An exposed leucine, presented on a helix with an arginine a turn away, marked a patch on inosine-5'-monophosphate dehydrogenase from Nocardioidaceae. This enzyme of guanine nucleotide synthesis was the target for a three-helix minibinder of 64 residues.

Target sequence: MRIADILQSKSLRDVVTIRPDAGVRELLATLAEHNIGAVVVSSDGTALEGIVSERDVVRHLHSDGTVINNVVSAIMTAEVRTCSPDDDLDEVMQVMTDGRFRHIPVASDDGAVVGIVSIGDMVKHKIDQLQFERDQLDNYVHQS

Starting binder: SYLAAIRAGVREMERRGLSGERAIVVALLGKDILDRPEAYSERTQRKAAENIREVLRKAEEANQ

Computed backbone of the complex, before any changes:
């Protein structure tokens, strides 16, 4: 089972991005408007420069008391691991669990960002797949 | 203080069924909209309010 399957099930046509020089106010508005927990940071909408999340906002709220006054680049995670659409779901989940990060950008072979997946997206997909497989077995055993 | 207001907002969001970092971020956005409405478009304010309402609805359904 591949990361591409999760991207397709999410119907992600456009990747939501934010510029590194954008203010945290714009970040908050973006998170609320799209009802999402993390955003890819990119100056041009394609090149991965980092990831910024609700967790990043919370962490910096405690450090200076006025996170609102920061720019995205000041709170983002700049050195992010990525995965490929062709990567195995269970292997990516393990990498995220070991690294304790909740979101991972998905990059194509040419390095362009094509999506972002959360640990919750992967867990939901895995549960849905196990339920489908159980239902198929039950159908073979109990169909009339 | 600023942080005290955020904590009060977090308690309200938790009472309504939000938890974790989402509750904090929602409280932070709500506080900032109240303090500086001119920094947010009317569309952003409406969408933020809709998102807050929708998150609470989903939390209520999960508790059924």
């Amino acid at each position: 089972m591949r990361i591409a399957d999760i991207l397709q099930s999410k119907s992600l046509r456009d990747v939501v991005t934010i510029r590194p020089d954008a203010g945290v106010r714009e970040l908050l508005a973006t998170l609320a408007e799209h009802n999402i927990g993390a955003v890819v940071v990119s100056s041009d909408g394609t090149a991965l420069e980092g990831i910024v999340s609700e967790r990043d906002v919370v962490r910096h709220l405690h450090s200076d008391g006025t996170v609102i006054n920061n720019v995205v680049s000041a709170i983002m995670t700049a050195e992010v691991r990525t995965c490929s659409p062709d990567d195995d779901l269970d292997e990516v989940m393990q990498v995220m669990t070991d690294g304790r990060f909740r979101h991972i950008p998905v990059a194509s072979d040419d390095g362009a960002v094509v999506g972002i997946v959360s640990i919750g997206d992967m867990v939901k997909h895995k549960i849905d797949q196990l339920q489908f497989e159980r239902d198929q077995l039950d159908n073979y055993v109990h169909q009339s | 203080s600023y942080l005290a207001a955020i904590r009060a907002g977090v308690r309200e969001m938790e009472r309504r069924g939000l938890s974790g970092e989402r509750a904090i971020v929602v409280a932070l956005l709500g506080k900032d909209i109240l303090d500086r409405p001119e920094a947010y478009s009317e569309r952003t304010q409406r969408k933020a309010a809709e998102n807050i309402r929708e998150v609470l609805r989903k939390a209520e359904e999960a508790n059924q």

All structures and binding outcomes here were computed, and none was checked by experiment.

In the starting model, binder helix 2 laid I24, V25, L28 and L29 across a hydrophobic patch formed by the target's own L28, V57 and V58. Around it, binder E21, R22 and D32 paired with opposite charges, while helix 3 met target A29 and E33. In each round, a script made one or more swaps in the parent, the best design so far.

Round 1 made the swap R53A in binder helix 3, where the arginine had no lasting contact with the target. It was predicted to be harmless, with binding about unchanged, and the parent was kept. The alanine did not engage the target either.

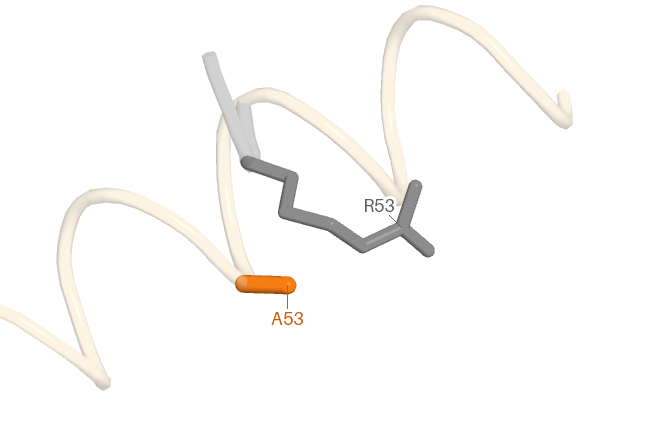
Binder swap R53A, with the old side chain gray and the new one orange; target residues, blue in close-ups, are too distant to appear. The close-ups each come from a single predicted structure, whose polar contacts are dashed; only those that persist from model to model count as bonds in the text.

Round 2 tried Y40K, replacing a loop tyrosine that rested against target R25. The variant was predicted to bind far more weakly, and no reliable complex emerged. An aromatic ring can lie along an arginine side chain, whereas lysine probably gave up that packing and brought a repelling charge.

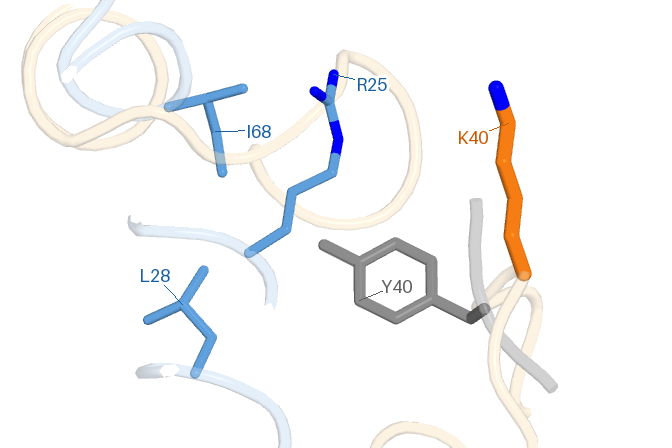
Y40K, overlaid on the parent's pose, with target R25, L28 and I68.

Round 3 combined A8R, E21Y, A27V and V55A. Of the old residues, only E21 engaged the target, lying against R55 and V58 and forming salt bridges with R55 and R102. The set was predicted to be helpful, and all four swaps entered the new parent. Y21 covered target E54, R55, V58 and R102 and hydrogen-bonded to R55. Elsewhere, binder Y2 reached target S63, binder L28 reached target I68, and binder N51 gained a hydrogen bond to the backbone of target A32. The broad ring may have repaid the lost salt bridges, but no single swap could be credited.

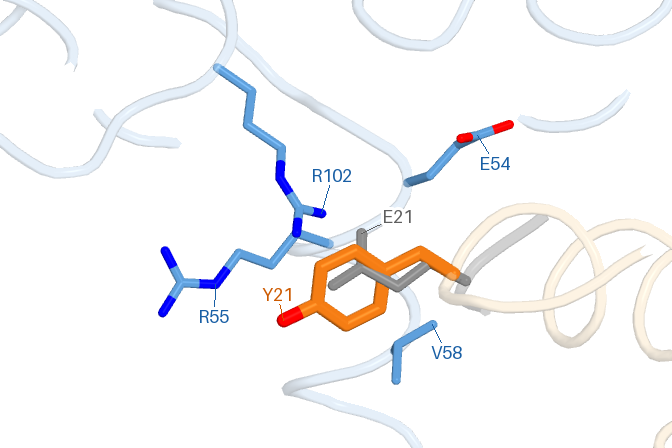
E21Y with target E54, R55, V58 and R102.

Round 4 introduced V27E, A49L and A55V at three positions without steady target contacts. Predicted binding was much weaker, with no dependable placement of the binder. The contacts did not explain this, though a new charge or added bulk might have disturbed the packing of the binder's own helices.

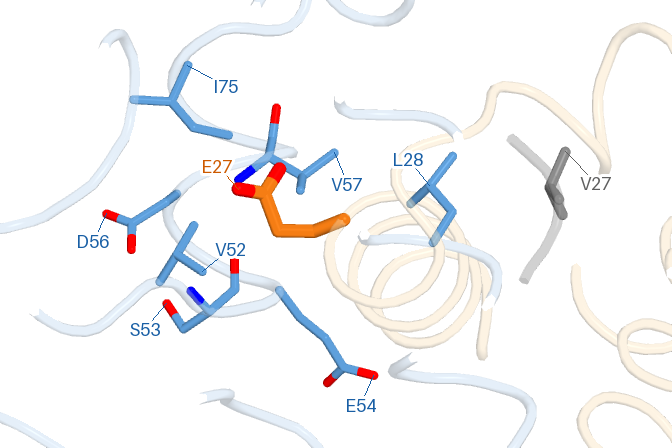
V27E, overlaid on the parent's pose, with target residues including L28, E54, D56 and V57.

Round 5 brought Y21H, V25K, L28F and R36G. Y21 had covered the area around target R55, V25 had touched target E54 and V57, and binder L28 had met target L28, L61 and I68. R36 had sat near the like charge of target R25. Together the swaps were predicted to be very harmful, leaving no credible bound arrangement. Burying a lysine or crowding the patch with phenylalanine could have outweighed any relief from charge repulsion.

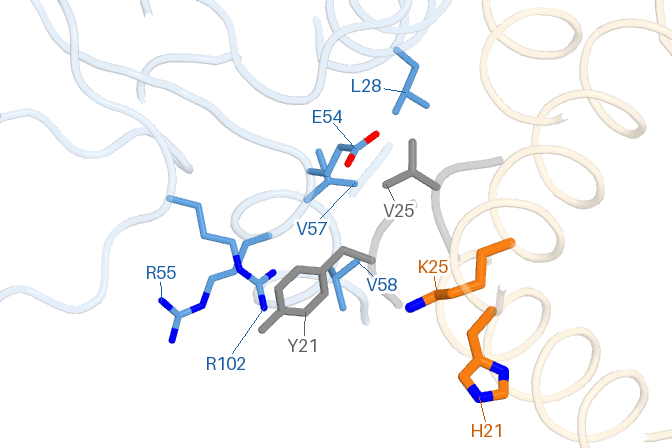
Y21H and V25K, overlaid on the parent's pose, with target L28, E54, R55, V57, V58 and R102.

Round 6 tested N51Q alone. This helix 3 asparagine had hydrogen-bonded to the backbone of target A32 and leaned on target N35. Although only one methylene longer, the variant was predicted to bind much more weakly. Q51 touched target A32 without the hydrogen bond. Binder R22 gained a hydrogen bond to target N35, but Y2 and L3 lost target S63, and V25 lost target V57. Such scattered changes suggested that, in this parent, the longer side chain shifted how the binder sat.

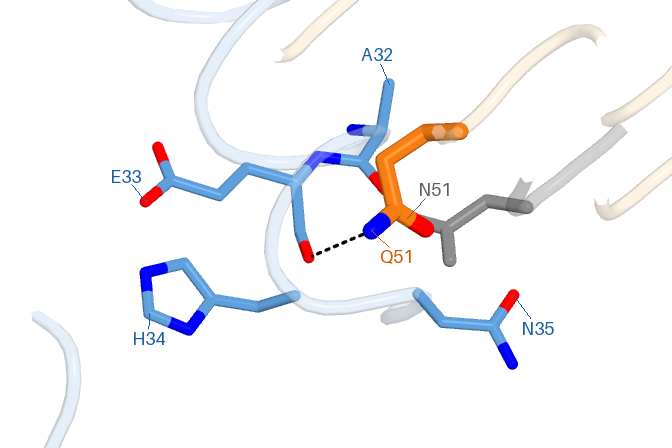
N51Q with target A32, E33, H34 and N35.

In round 7, N51M replaced the same asparagine beside target A32 and N35. This too was predicted to be very harmful. Methionine lay against target A32, while binder Y2 lost target S63 and binder L28 lost target I68. Hydrophobic contact here apparently did not make up for what was lost locally and farther away.

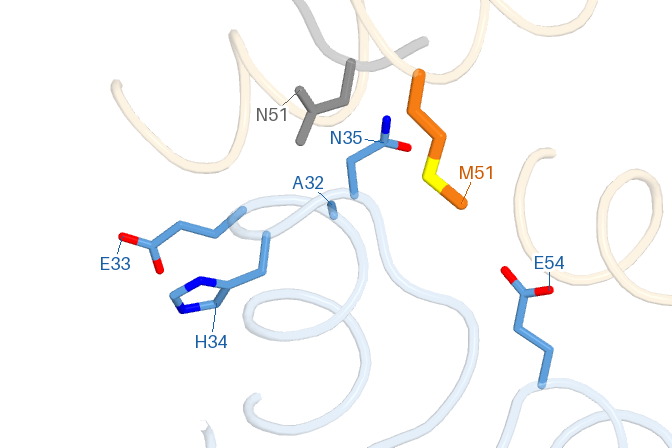
N51M with target A32, E33, H34, N35 and E54.

Round 8 joined G20S, in a loop clear of the target, with Y21E and N51Q, which replaced the ring over target R55 and the amide bonded to target A32. Binding was predicted to weaken sharply. S20 made no lasting contact, E21 touched target R55 and V58 and paired with R102, and Q51 kept the backbone hydrogen bond. Binder helix 1 lost contacts with target L61, S63 and G65. Keeping that hydrogen bond was evidently not enough, although the blame could not be divided among the swaps.

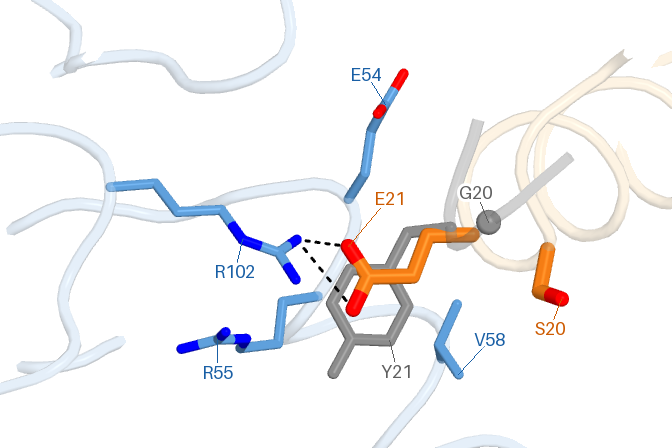
Y21E and G20S with target E54, R55, V58 and R102.

Round 9 made Y2H, R22H and A48F. Y2 had rested on target S63 and G65, R22 had formed a salt bridge with target E54, and A48 had grazed target A32. The trio was predicted to be strongly harmful, and the binder found no convincing position. Histidine, shorter and mostly neutral, was probably a poor substitute for arginine, and phenylalanine may have lacked room.

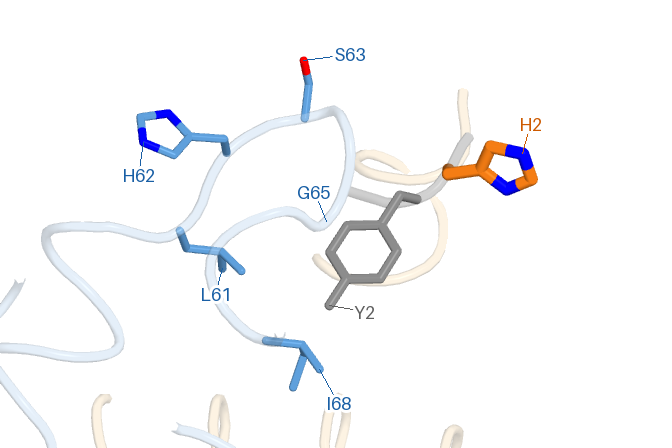
Y2H, overlaid on the parent's pose, with target L61, H62, S63, G65 and I68.

Round 10 tried L29I, exchanging a helix 2 leucine that lay against target L28 for its isomer. The variant was predicted to bind more weakly. I29 touched target L28 and A32, and binder Y40 and T44 gained packing against target A29 and E33, respectively. However, binder V25 lost target V57, and binder L28 lost target L28 and I68. Isoleucine branches closer to the backbone, and that shape may have tilted the helix away from the hydrophobic patch.

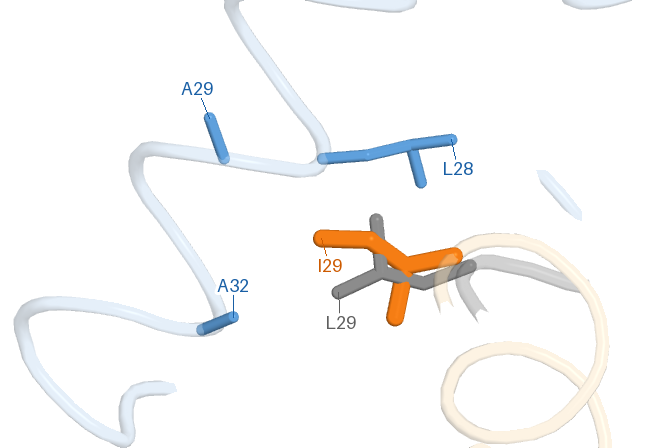
L29I with target L28, A29 and A32.

Round 11 placed L3K in helix 1, where leucine had touched target L61 and S63. The swap was predicted to be harmless but offered no clear gain, so the parent stayed. K3 only brushed target G65, binder Y2 lost target S63 and G65, and binder L28 lost target L61. These contacts along the edge of the site therefore seemed to contribute little.

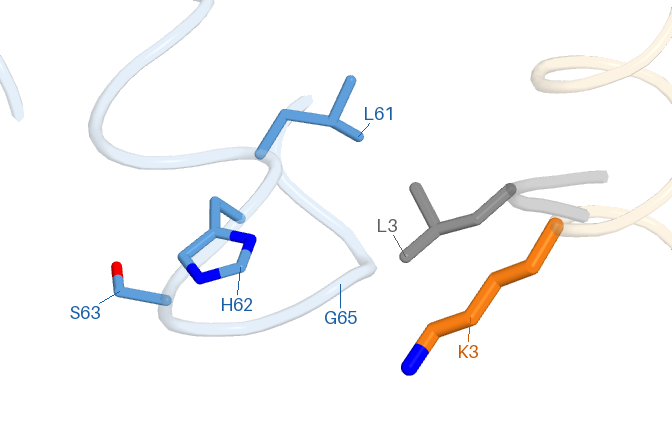
L3K with target L61, H62, S63 and G65.

Round 12 returned to R53A, now in the parent from round 3, where the arginine still had no steady partner on the target. This time it was predicted to be helpful, and it was carried forward. A53 made no contact, and binder Y2 lost target S63, so the interface offered no explanation. A swap's effect could apparently depend on the rest of the sequence.

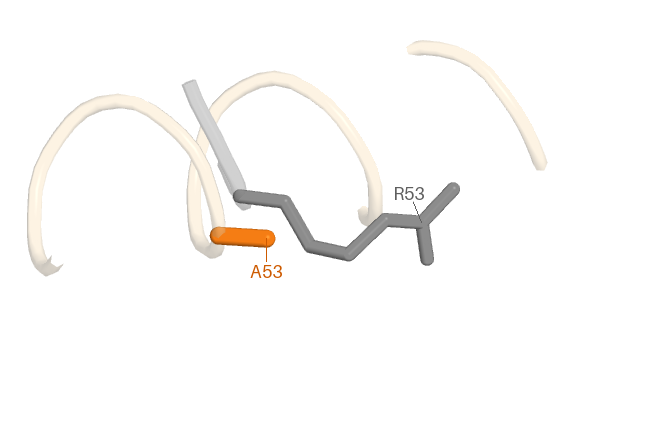
R53A, with no target residue near enough to be drawn.

Round 13 combined L3T, Y40Q and K47F, whose original side chains had touched target L61, R25 and E33, respectively. The prediction was for far weaker binding, without a trustworthy complex. Removing both the ring beside target R25 and the positive charge near target E33 was a plausible cause, though the effects were not separated.

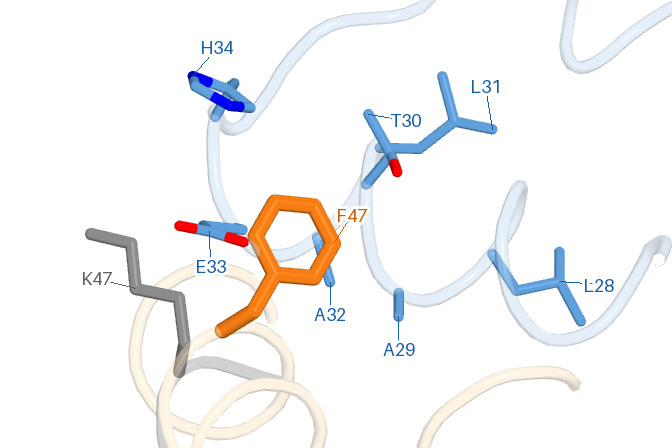
K47F, overlaid on the parent's pose, with target residues L28 through H34.

Round 14 made G20S, A48S and N51Q. G20 had been clear of the target, A48 had skimmed target A32, and N51 had bonded to that residue's backbone while touching target N35. The variant was predicted to bind more tightly and became the parent. Neither serine held a steady contact, and Q51 rested on target A32. Binder Y40 gained a hydrogen bond to target R25 and K47 reached target A32, while L3 lost target L61 and Y21 lost target E54. Since N51Q had been predicted to be harmful alone, the serines or the inherited R53A may have allowed a fit that suited glutamine.

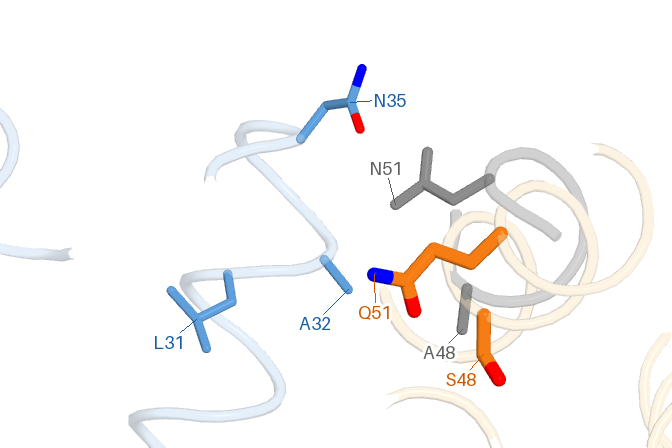
N51Q and A48S with target L31, A32 and N35.

Round 15 introduced L28S, L29F and Y40F. Both binder leucines had pressed on target L28, the first also on target L61, and Y40 had packed against and hydrogen-bonded to target R25. The combination was predicted to be severely harmful, and its binding geometry was uncertain. Shrinking one leucine and enlarging the other probably spoiled the hydrophobic fit, and F40 lacked tyrosine's hydroxyl.

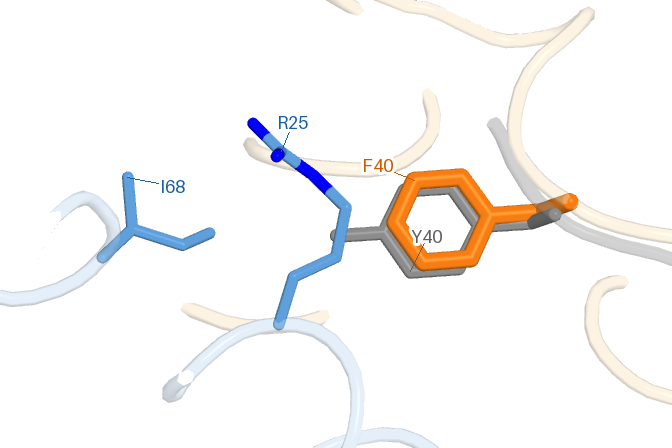
Y40F, overlaid on the parent's pose, with target R25 and I68.

Round 16 tested R22Y, replacing the arginine that lay against target E54 in a salt bridge. Predicted binding fell steeply. Y22 made only glancing contact with target N35 and E54, although binder Y21 picked up target R102. This single swap pointed to the charge pair as an important anchor that a neutral ring could not replace.

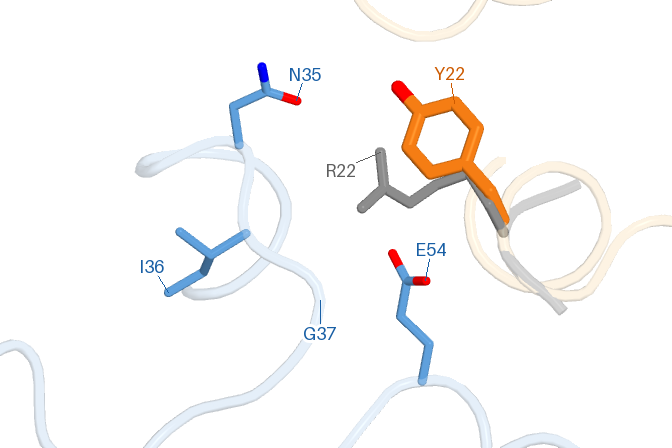
R22Y with target N35, I36, G37 and E54.

Round 17 combined G17Q, Y21E, V27L and L29F. G17 and V27 had no regular target partners, whereas Y21 had lain on target R55 and V58, and L29 on target L28. This variant was predicted to bind far more weakly and could not be placed with confidence. Y21E and L29F had each appeared in another unfavorable set, which made them suspects, but neither was tested alone.

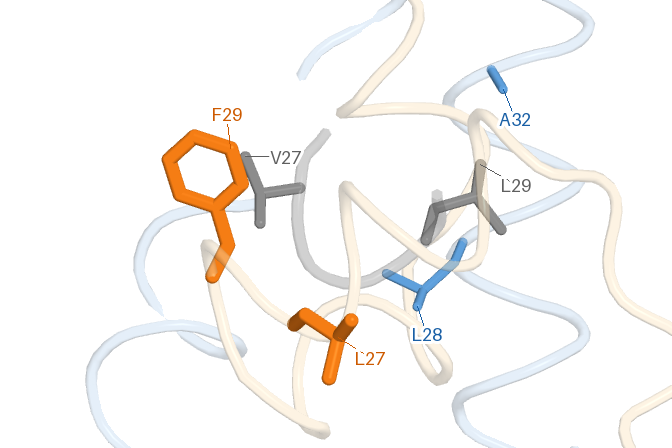
L29F and V27L, overlaid on the parent's pose, with target L28 and A32.

The best design was therefore the parent from round 14, carrying A8R, G20S, E21Y, A27V, A48S, N51Q, R53A and V55A. It was predicted to bind far more tightly than the start, through a confidently modelled interface.

Final binder: SYLAAIRRGVREMERRGLSSYRAIVVVLLGKDILDRPEAYSERTQRKSAEQIAEALRKAEEANQ

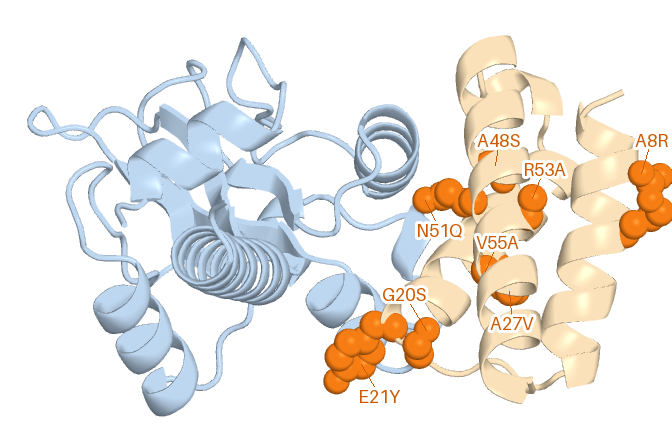
The final complex, with the target pale blue, the binder pale orange and side chains that differ from the start as orange spheres.

The predictions favored a binder whose helix 2 presented aliphatic I24, V25, L28 and L29 to target L28, V57, V58 and L61, with leucine preferred over isoleucine at binder position 29. Around this core they favored complementary charge, most clearly binder R22 against target E54. Binder D32 and R43 also paired with target R25 and E33, respectively, though neither was varied. Tyrosine suited the target's arginines, at binder position 40 beside target R25 and, on evidence from combined swaps only, at position 21 beside target R55. Binder T44, K47 and Q51 lined target A29, A32 and E33, with the preferred amide at position 51 depending on the surrounding sequence, while position 3 tolerated lysine.

The predictions argued against losing the arginine at binder position 22, or placing lysine at 40 or methionine at 51. Less directly, they disfavored charged, small polar or bulky aromatic side chains in the aliphatic core.